The target was the CUB domain of human procollagen C-endopeptidase enhancer 2, with the sequence: CGGILTGESGFIGSEGFPGVYPPNSKCTWKITVPEGKVVVLNFRFIDLESDNLCRYDFVDVYNGHANGQRIGRFCGTFRPGALVSSGNKMMVQMISDANTAGNGFMAMFSAA

The starting design was an 80-residue minibinder, with the sequence: GPPEYPAYMILVDKNTGKKTAYDLGDLTEKEFYELVEFLLNQLKSKGEIKIIKKKSSITLILPKSYPTYSKIELIKDLNQ

The two are predicted to dock like this:
Amino acid sequence: CGGILTGESGFIGSEGFPGVYPPNSKCTWKITVPEGKVVVLNFRFIDLESDNLCRYDFVDVYNGHANGQRIGRFCGTFRPGALVSSGNKMMVQMISDANTAGNGFMAMFSAA
Amino acid sequence: GPPEYPAYMILVDKNTGKKTAYDLGDLTEKEFYELVEFLLNQLKSKGEIKIIKKKSSITLILPKSYPTYSKIELIKDLNQ
């Protein structure tokens, strides 16, 4: 699961999307767009087990590929607005626990 | 930029036939077909997928081995 994505645009999504995502998993996507541009990430689908603090099943989005600031943490079924990195790199990480219920997520990235 | 339209994904339960619709937001024509290609790549290892193409929709008929859904309907809302 996860991957390394380089280019002007592309897609990421949970394993088995659209369908129940694997339990007890950690998947990481590292996105790089051309130098001088930033990554814009748009969730097109999100359906992860809902919790007020997204403690169990969630997608984290970070600036950079390592040790960057977290842009946000998302779960539930409400699509967040566009997420914009500070540089040309973004990391997306999906965490699931033992109890999964939902159809996963899918997002599009582009360079801006 | 290129024109956008609201798009939806409908998942059809293979046992009950119940349809659940998900709002994908506004997509361009290019993005809609890139989504279709993405889904086909996600699903190709599960077996043969049949595609029904209409003016405002694409339906992906899923193989029986797929665990929950019989088909995915991708809808363009072209009434704007």
């Amino acid at each position: 699961c996860g991957g390394i994505l380089t280019g002007e645009s592309g897609f990421i999504g949970s394993e088995g999307f659209p369908g129940v995502y694997p339990p007890n998993s950690k998947c990481t996507w590292k996105i790089t767009v051309p130098e001088g541009k930033v990554v814009v990430l748009n969730f097109r689908f999100i359906d992860l087990e809902s919790d007020n603090l997204c403690r169990y099943d969630f997608v984290d989005v970070y600036n950079g590929h390592a040790n960057g600031q977290r842009i946000g943490r998302f779960c539930g079924t409400f699509r967040p607005g566009a997420l914009v990195s500070s540089g040309n790199k973004m990391m997306v990480q999906m965490i699931s626990d033992a109890n999964t219920a939902g159809n996963g997520f899918m997002a599009m990235f582009s360079a801006a | 930029g290129p024109p956008e339209y609201p798009a939806y994904m409908i998942l059809v339960d293979k046992n009950t036939g119940k349809k659940t619709a998900y709002d994908l937001g506004d997509l361009t024509e290019k993005e809609f077909y890139e989504l279709v290609e993405f889904l086909l790549n996600q699903l190709k290892s599960k077996g043969e997928i049949k595609i029904i193409k209409k003016k405002s929709s694409i339906t992906l008929i899923l193989p029986k081995s797929y665990p929950t859904y019989s088909k995915i309907e991708l809808i363009k809302d072209l009434n704007q």

All structures and binding effects described here were computed, and none came from experiment. The site on the target comprised strand residues F11, I12, G13, R44, F45, N103, M106 and M108, together with loop residues S14, G16 to V20 and R79. The starting binder laid its first helix across target F11, F17, M106 and M108, while its first two strands reached target P18, R44, F45 and R79. Each design was built on and compared with the baseline, the best sequence up to that point.

The design containing F to W at position 38, L to I at position 39 and Y to S at position 66 was predicted to bind more tightly than the start, and became the baseline. On the binder's helix, W38 kept the contacts with target F11, F17 and M106 and extended to I12 and G13. Binder I39 left target P18 and only grazed F17, while the loop at position 66 lost its hydrogen bond to the target backbone. The larger ring may have offset these losses, although its contribution was not isolated.

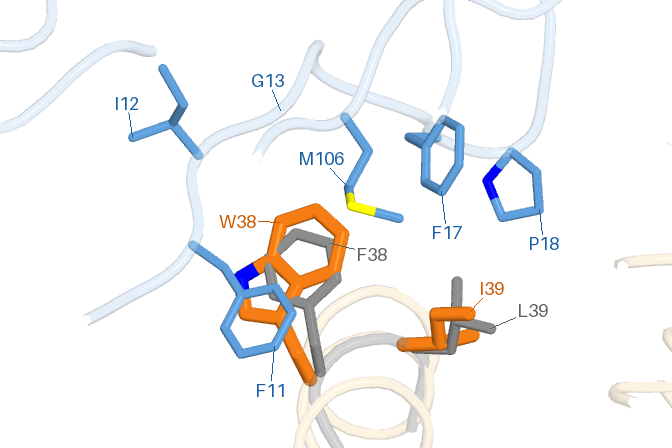
F to W at position 38 and L to I at position 39, with old side chains gray, new ones orange and target residues, including F11, F17 and M106, blue. In every panel, a dashed line is a polar contact in that particular model; a bond that most other predictions lack is treated as absent in the text.

Placed in the baseline, M to I at position 9, L to F at position 27 and I to Q at position 72 appeared strongly unfavorable to predicted binding. Binder F27 additionally reached target F11, but binder I9 lost target F45, and binder L11 and Q72 no longer engaged target P18. Thinner hydrophobic cover over these target residues may explain the decline.

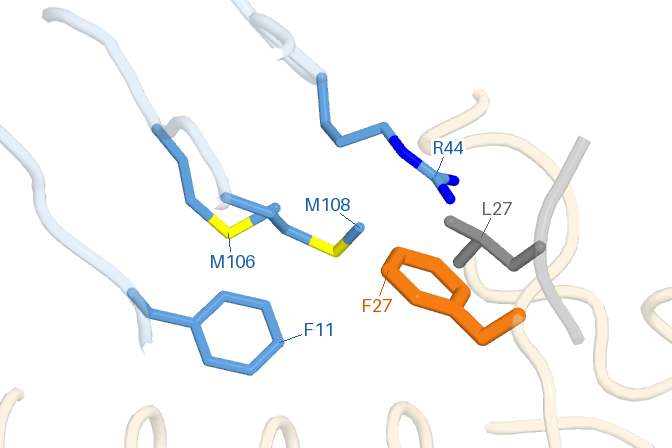
L to F at position 27, beside target F11, R44, M106 and M108.

Grafting S to Y at position 66 onto the baseline left its modelled grip about unchanged, and serine was retained. Whereas serine had no stable partner, the tyrosine hydrogen-bonded to the backbone of target G16 and P18. These loop bonds apparently added little, perhaps because they merely replaced bonds to water.

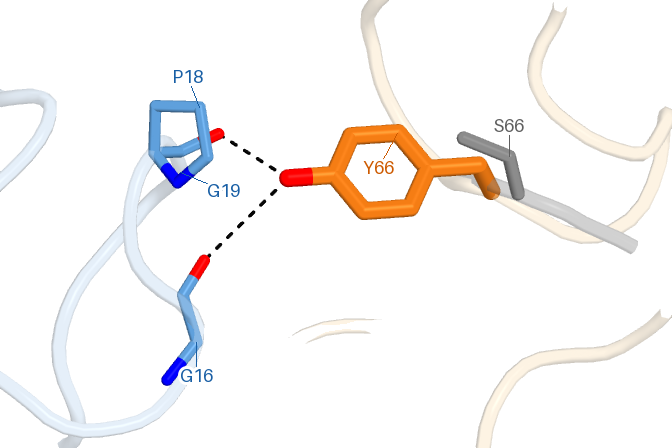
S to Y at position 66, near target G16, P18 and G19.

The set of L to F at position 11, E to L at position 31 and I to M at position 72 underperformed the baseline in the predictions. The new ring on the binder's first strand kept target P18 and added F45 and N103, while positions 31 and 72 kept their partners. Binder Y22 exchanged its hydrogen bond to target N103 for one to D47. The ring may have displaced that tyrosine, but the broader contacts did not readily explain the loss.

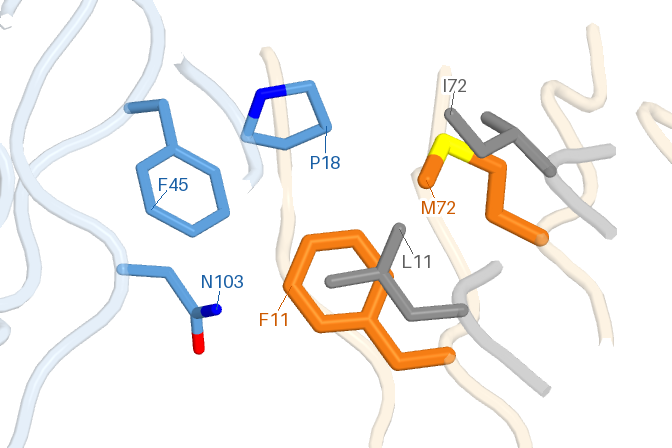
L to F at position 11 and I to M at position 72, with target P18, F45 and N103.

The sequence carrying L to Q at position 11, L to K at position 35 and Q to Y at position 42 was predicted to bind far more loosely. It could not be placed reliably on the target, so its contacts were unknown. In the baseline, binder L11 had rested on target P18, and binder L35 on target F11 and M106. Burying polar or charged groups against these nonpolar surfaces was probably costly.

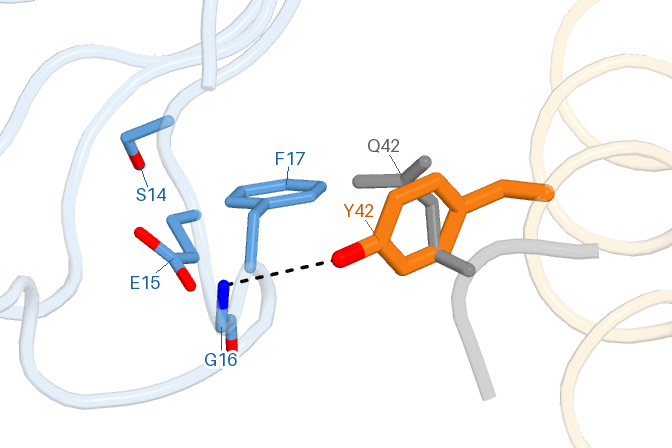
Q to Y at position 42, with target S14, E15, G16 and F17.

On its own, M to F at position 9 seemed unfavorable to computed binding. Both side chains reached from the binder's first strand to target F17, P18 and F45, so the partners alone gave no explanation. Flexible methionine may have fitted among these rings better than a rigid phenyl group.

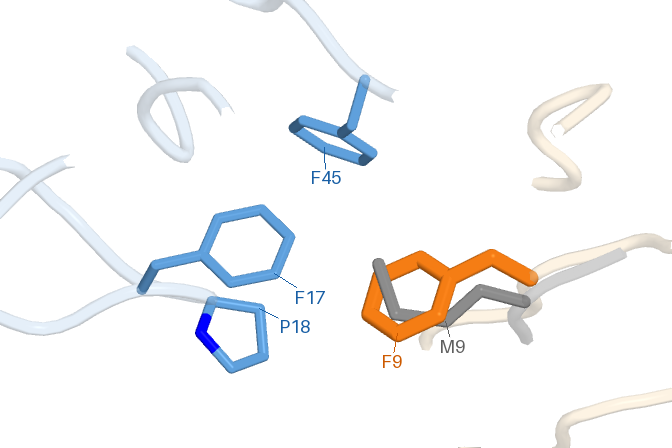
M to F at position 9, among target F17, P18 and F45.

Introducing L to F at position 27 alone improved the predicted grip, and this design became the baseline. Like leucine, the ring on the binder's second strand lay against target R44 and M108, and binder Q42 gained a hydrogen bond to the backbone of target S14. An aromatic face plausibly suited both arginine and methionine. The result also suggested that the earlier decline with binder F27 had come from the accompanying replacements.

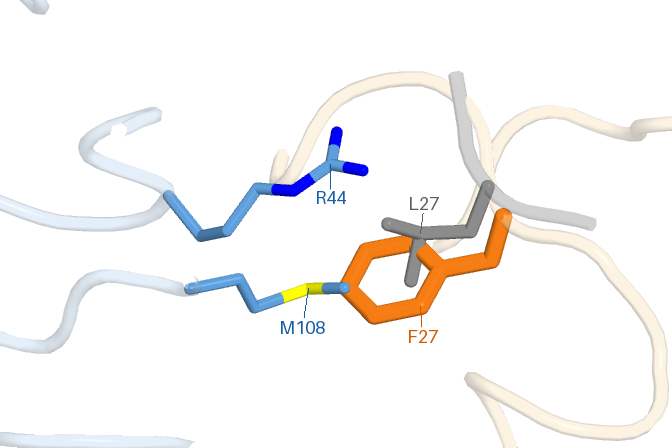
L to F at position 27, beside target R44 and M108.

The combination of D to E at position 23, W to T at position 38 and Y to I at position 69 fell short of the baseline in modelled binding. The small binder T38 retained target F11 and M106 but no longer reached I12, G13 or F17. Binder E23 lost the salt bridge to target R79 despite keeping its charge, and binder I69 lost the hydrogen bond to target N103. Any of these losses could have contributed.

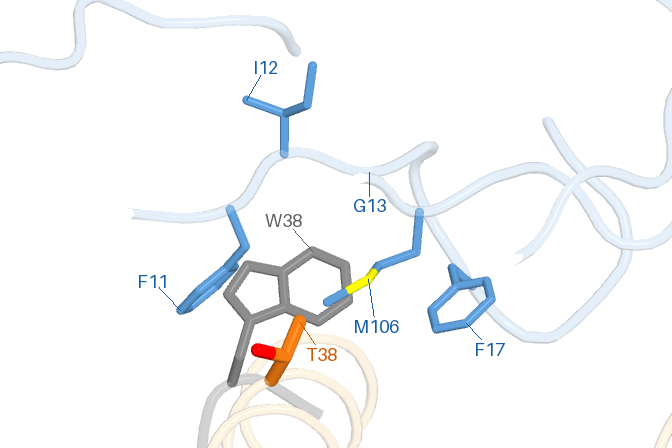
W to T at position 38, with target F11, I12, G13, F17 and M106.

With L to Y at position 24, D to W at position 26 and E to V at position 31, the binder was predicted to hold the target more loosely. Binder Y24 spread from target F45 to F17 and M106, positions 24 and 26 kept their backbone hydrogen bonds to target R44, and binder V31 still touched target M108. The contacts left the decline unexplained.

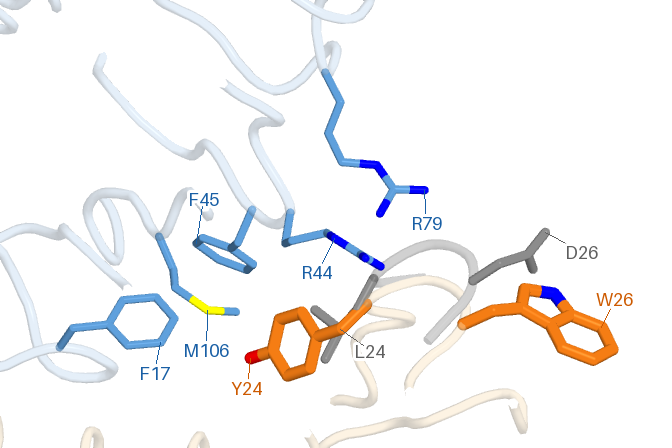
L to Y at position 24 and D to W at position 26, near target F17, R44, F45 and M106.

Together, D to T at position 26, L to R at position 35 and Q to R at position 42 appeared highly unfavorable to predicted binding. No dependable arrangement of the complex emerged. Baseline residues D26 and Q42 had hydrogen-bonded to target R44 and S14, respectively. As with lysine earlier, a positive charge replaced the leucine facing target F11 and M106, suggesting a need for nonpolar character there, although position 42 also changed on both occasions.

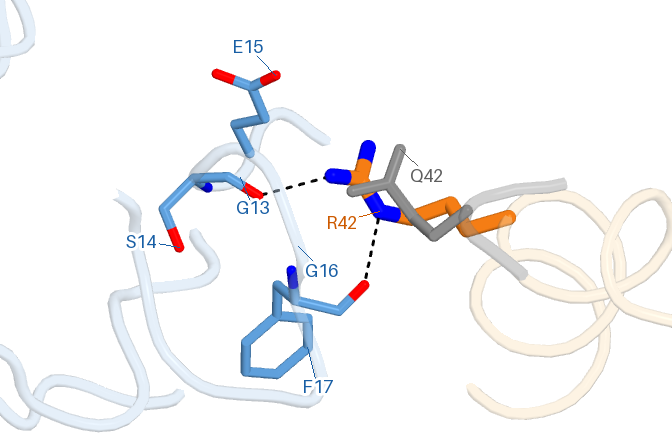
Q to R at position 42, with target residues G13 to F17.

Grafting L to F at position 11, Y to Q at position 22 and W to F at position 38 onto the baseline loosened its computed grip. Binder F38 kept all the partners of tryptophan. Binder Q22 remained against target F45 but lacked the hydrogen bond to N103, and the ring at binder position 11 again reached both of those target residues. The strand replacements therefore seemed the likelier cause.

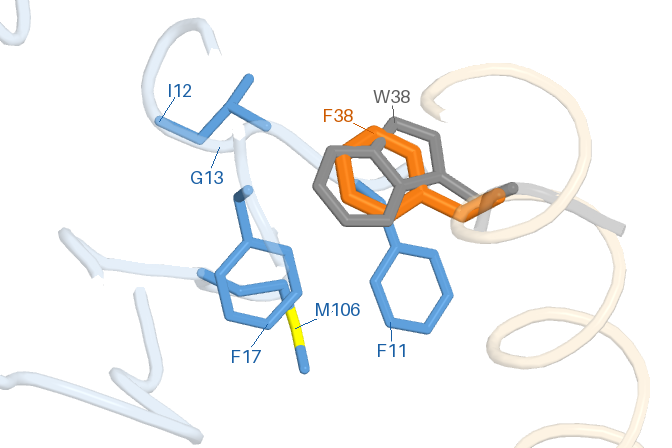
W to F at position 38, facing target F11, I12, G13, F17 and M106.

The set of M to W at position 9, Y to L at position 22 and E to W at position 31 trailed the baseline by a wide predicted margin. Binder W31 added target S9 and F11 to its contact with M108. However, binder W9 lost target F45, and the hydrogen bonds from binder positions 22 and 23 to target N103 and R79 disappeared. Extra helix contact apparently could not compensate for less well seated strands.

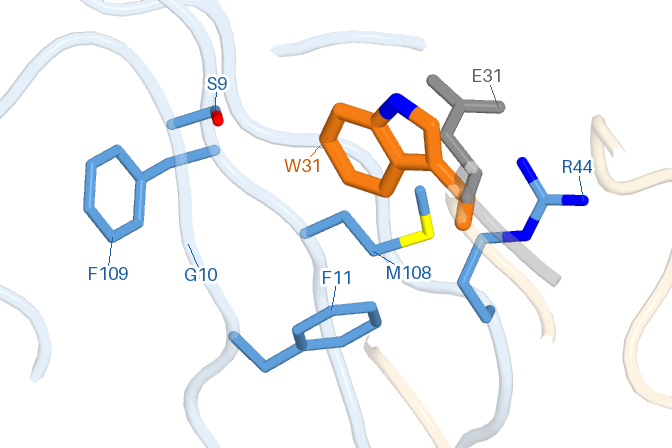
E to W at position 31, with target residues including S9, F11 and M108.

The design containing Y to V at position 22, L to E at position 24 and D to N at position 26 bound more loosely in the model. All three lay on the binder's second strand, which lost hydrogen bonds to target R44, R79 and N103. Binder E24 left target F45, consistent with a carboxylate being a poor partner for a nonpolar ring, and binder M9 also withdrew from target P18 and F45.

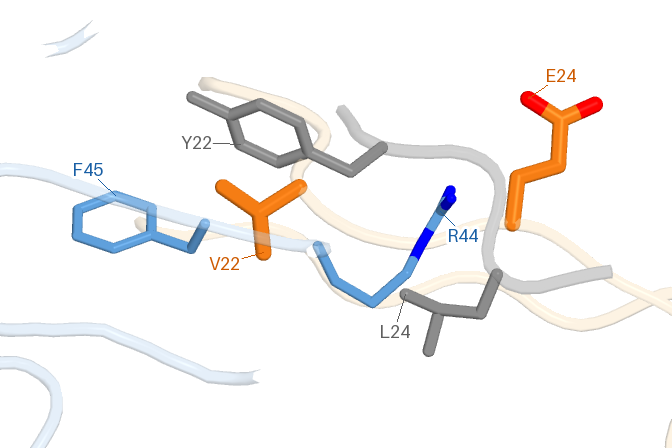
Y to V at position 22 and L to E at position 24, near target R44 and F45, with the old binder superimposed on the new pose.

Placed in the baseline, F to Y at position 27, W to F at position 38 and Q to I at position 42 seemed favorable to predicted binding, and all were carried forward. Binder Y27 added target F11 to R44 and M108. Binder F38 gave up target F17, while binder I42 traded the hydrogen bond to target S14 for close contact with G16 and F17. Isoleucine may thus have covered surface vacated by tryptophan, though no single replacement could be credited.

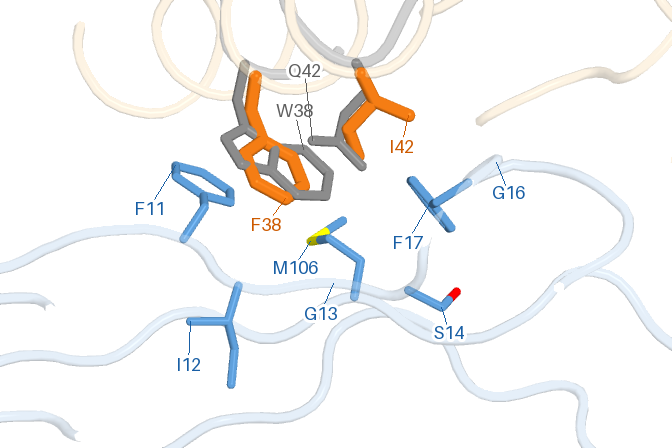
W to F at position 38 and Q to I at position 42, with target residues including F11, G16, F17 and M106.

Adding E to K at position 4, I to Q at position 42 and Y to F at position 69 left the expected grip essentially unchanged, and the baseline stood. Binder Q42 hydrogen-bonded to the backbone of target G13, S14 and G16 while still touching F17, and binder K44 gained a salt bridge to target E15. Conversely, binder K4 brought a like charge near target R44, and binder F69 lacked the hydroxyl that had bonded to target N103. Gains and losses may have cancelled.

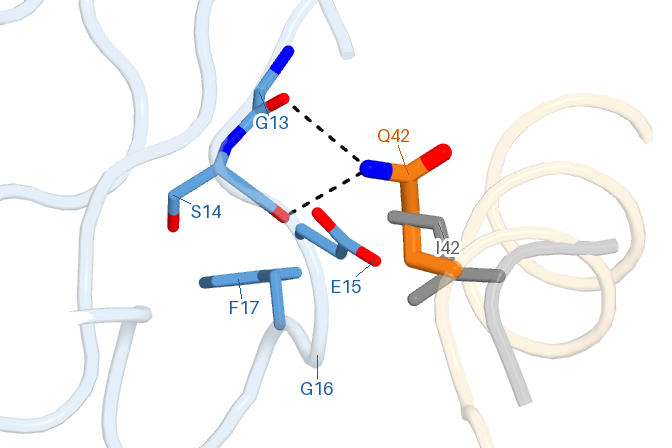
I to Q at position 42, alongside target residues G13 to F17.

The single replacement of F to W at position 38 underperformed the baseline in predicted binding. Tryptophan regained target F17 and binder Y22 recovered its hydrogen bond to target N103, but binder E34 lost target F11. Since tryptophan had belonged to an earlier improvement, its value may have depended on its neighbors: with binder I42 already against target F17, the larger ring perhaps crowded the site.

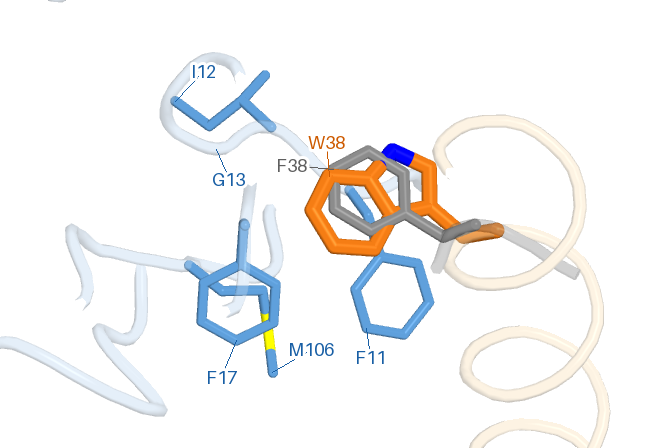
F to W at position 38, against target F11, I12, G13, F17 and M106.

The best design overall carried L to Y at position 27, L to I at position 39, Q to I at position 42 and Y to S at position 66. It had a confidently modelled interface and was predicted to bind far better than the start. Its sequence was: GPPEYPAYMILVDKNTGKKTAYDLGDYTEKEFYELVEFILNILKSKGEIKIIKKKSSITLILPKSSPTYSKIELIKDLNQ

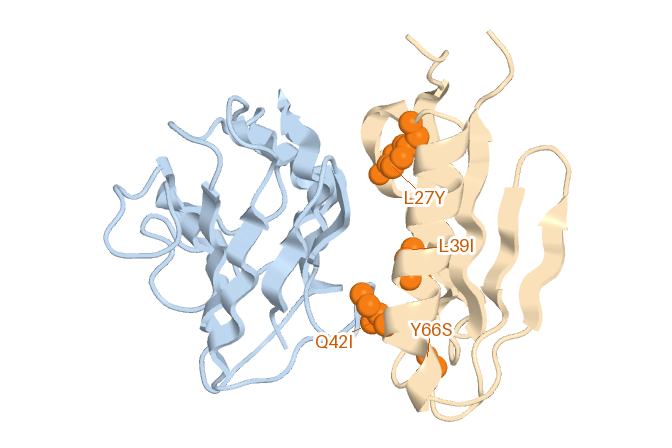
The final complex, with the target pale blue, the binder pale orange and side chains that differ from the start as orange spheres.

Taken together, the predictions favored a fitted hydrophobic face over target F11, F17 and M106, supplied by binder L35, F38, I39 and I42. Position 38 was best aromatic, with phenylalanine preferred to tryptophan in the final setting, while position 42 also accommodated a hydrogen-bonding glutamine. On the binder's strands, single replacements supported an aromatic ring at position 27, against target R44 and M108, and flexible methionine at position 9. Combined replacements gave less direct support to aliphatic side chains at positions 11 and 72 over target P18, binder Y22 and L24 over target F45, binder D23 opposite target R79, and binder Y69 beside target N103.

The predictions disfavored designs with an aromatic ring at binder position 9 or 11, a charge at position 24 or 35, or a small side chain at position 38, although most of these were examined only in combination. Larger side chains and additional hydrogen bonds did not reliably improve predicted binding, which appeared to depend more on covering the target's nonpolar surface while keeping the binder's second strand seated along target R44, F45 and R79.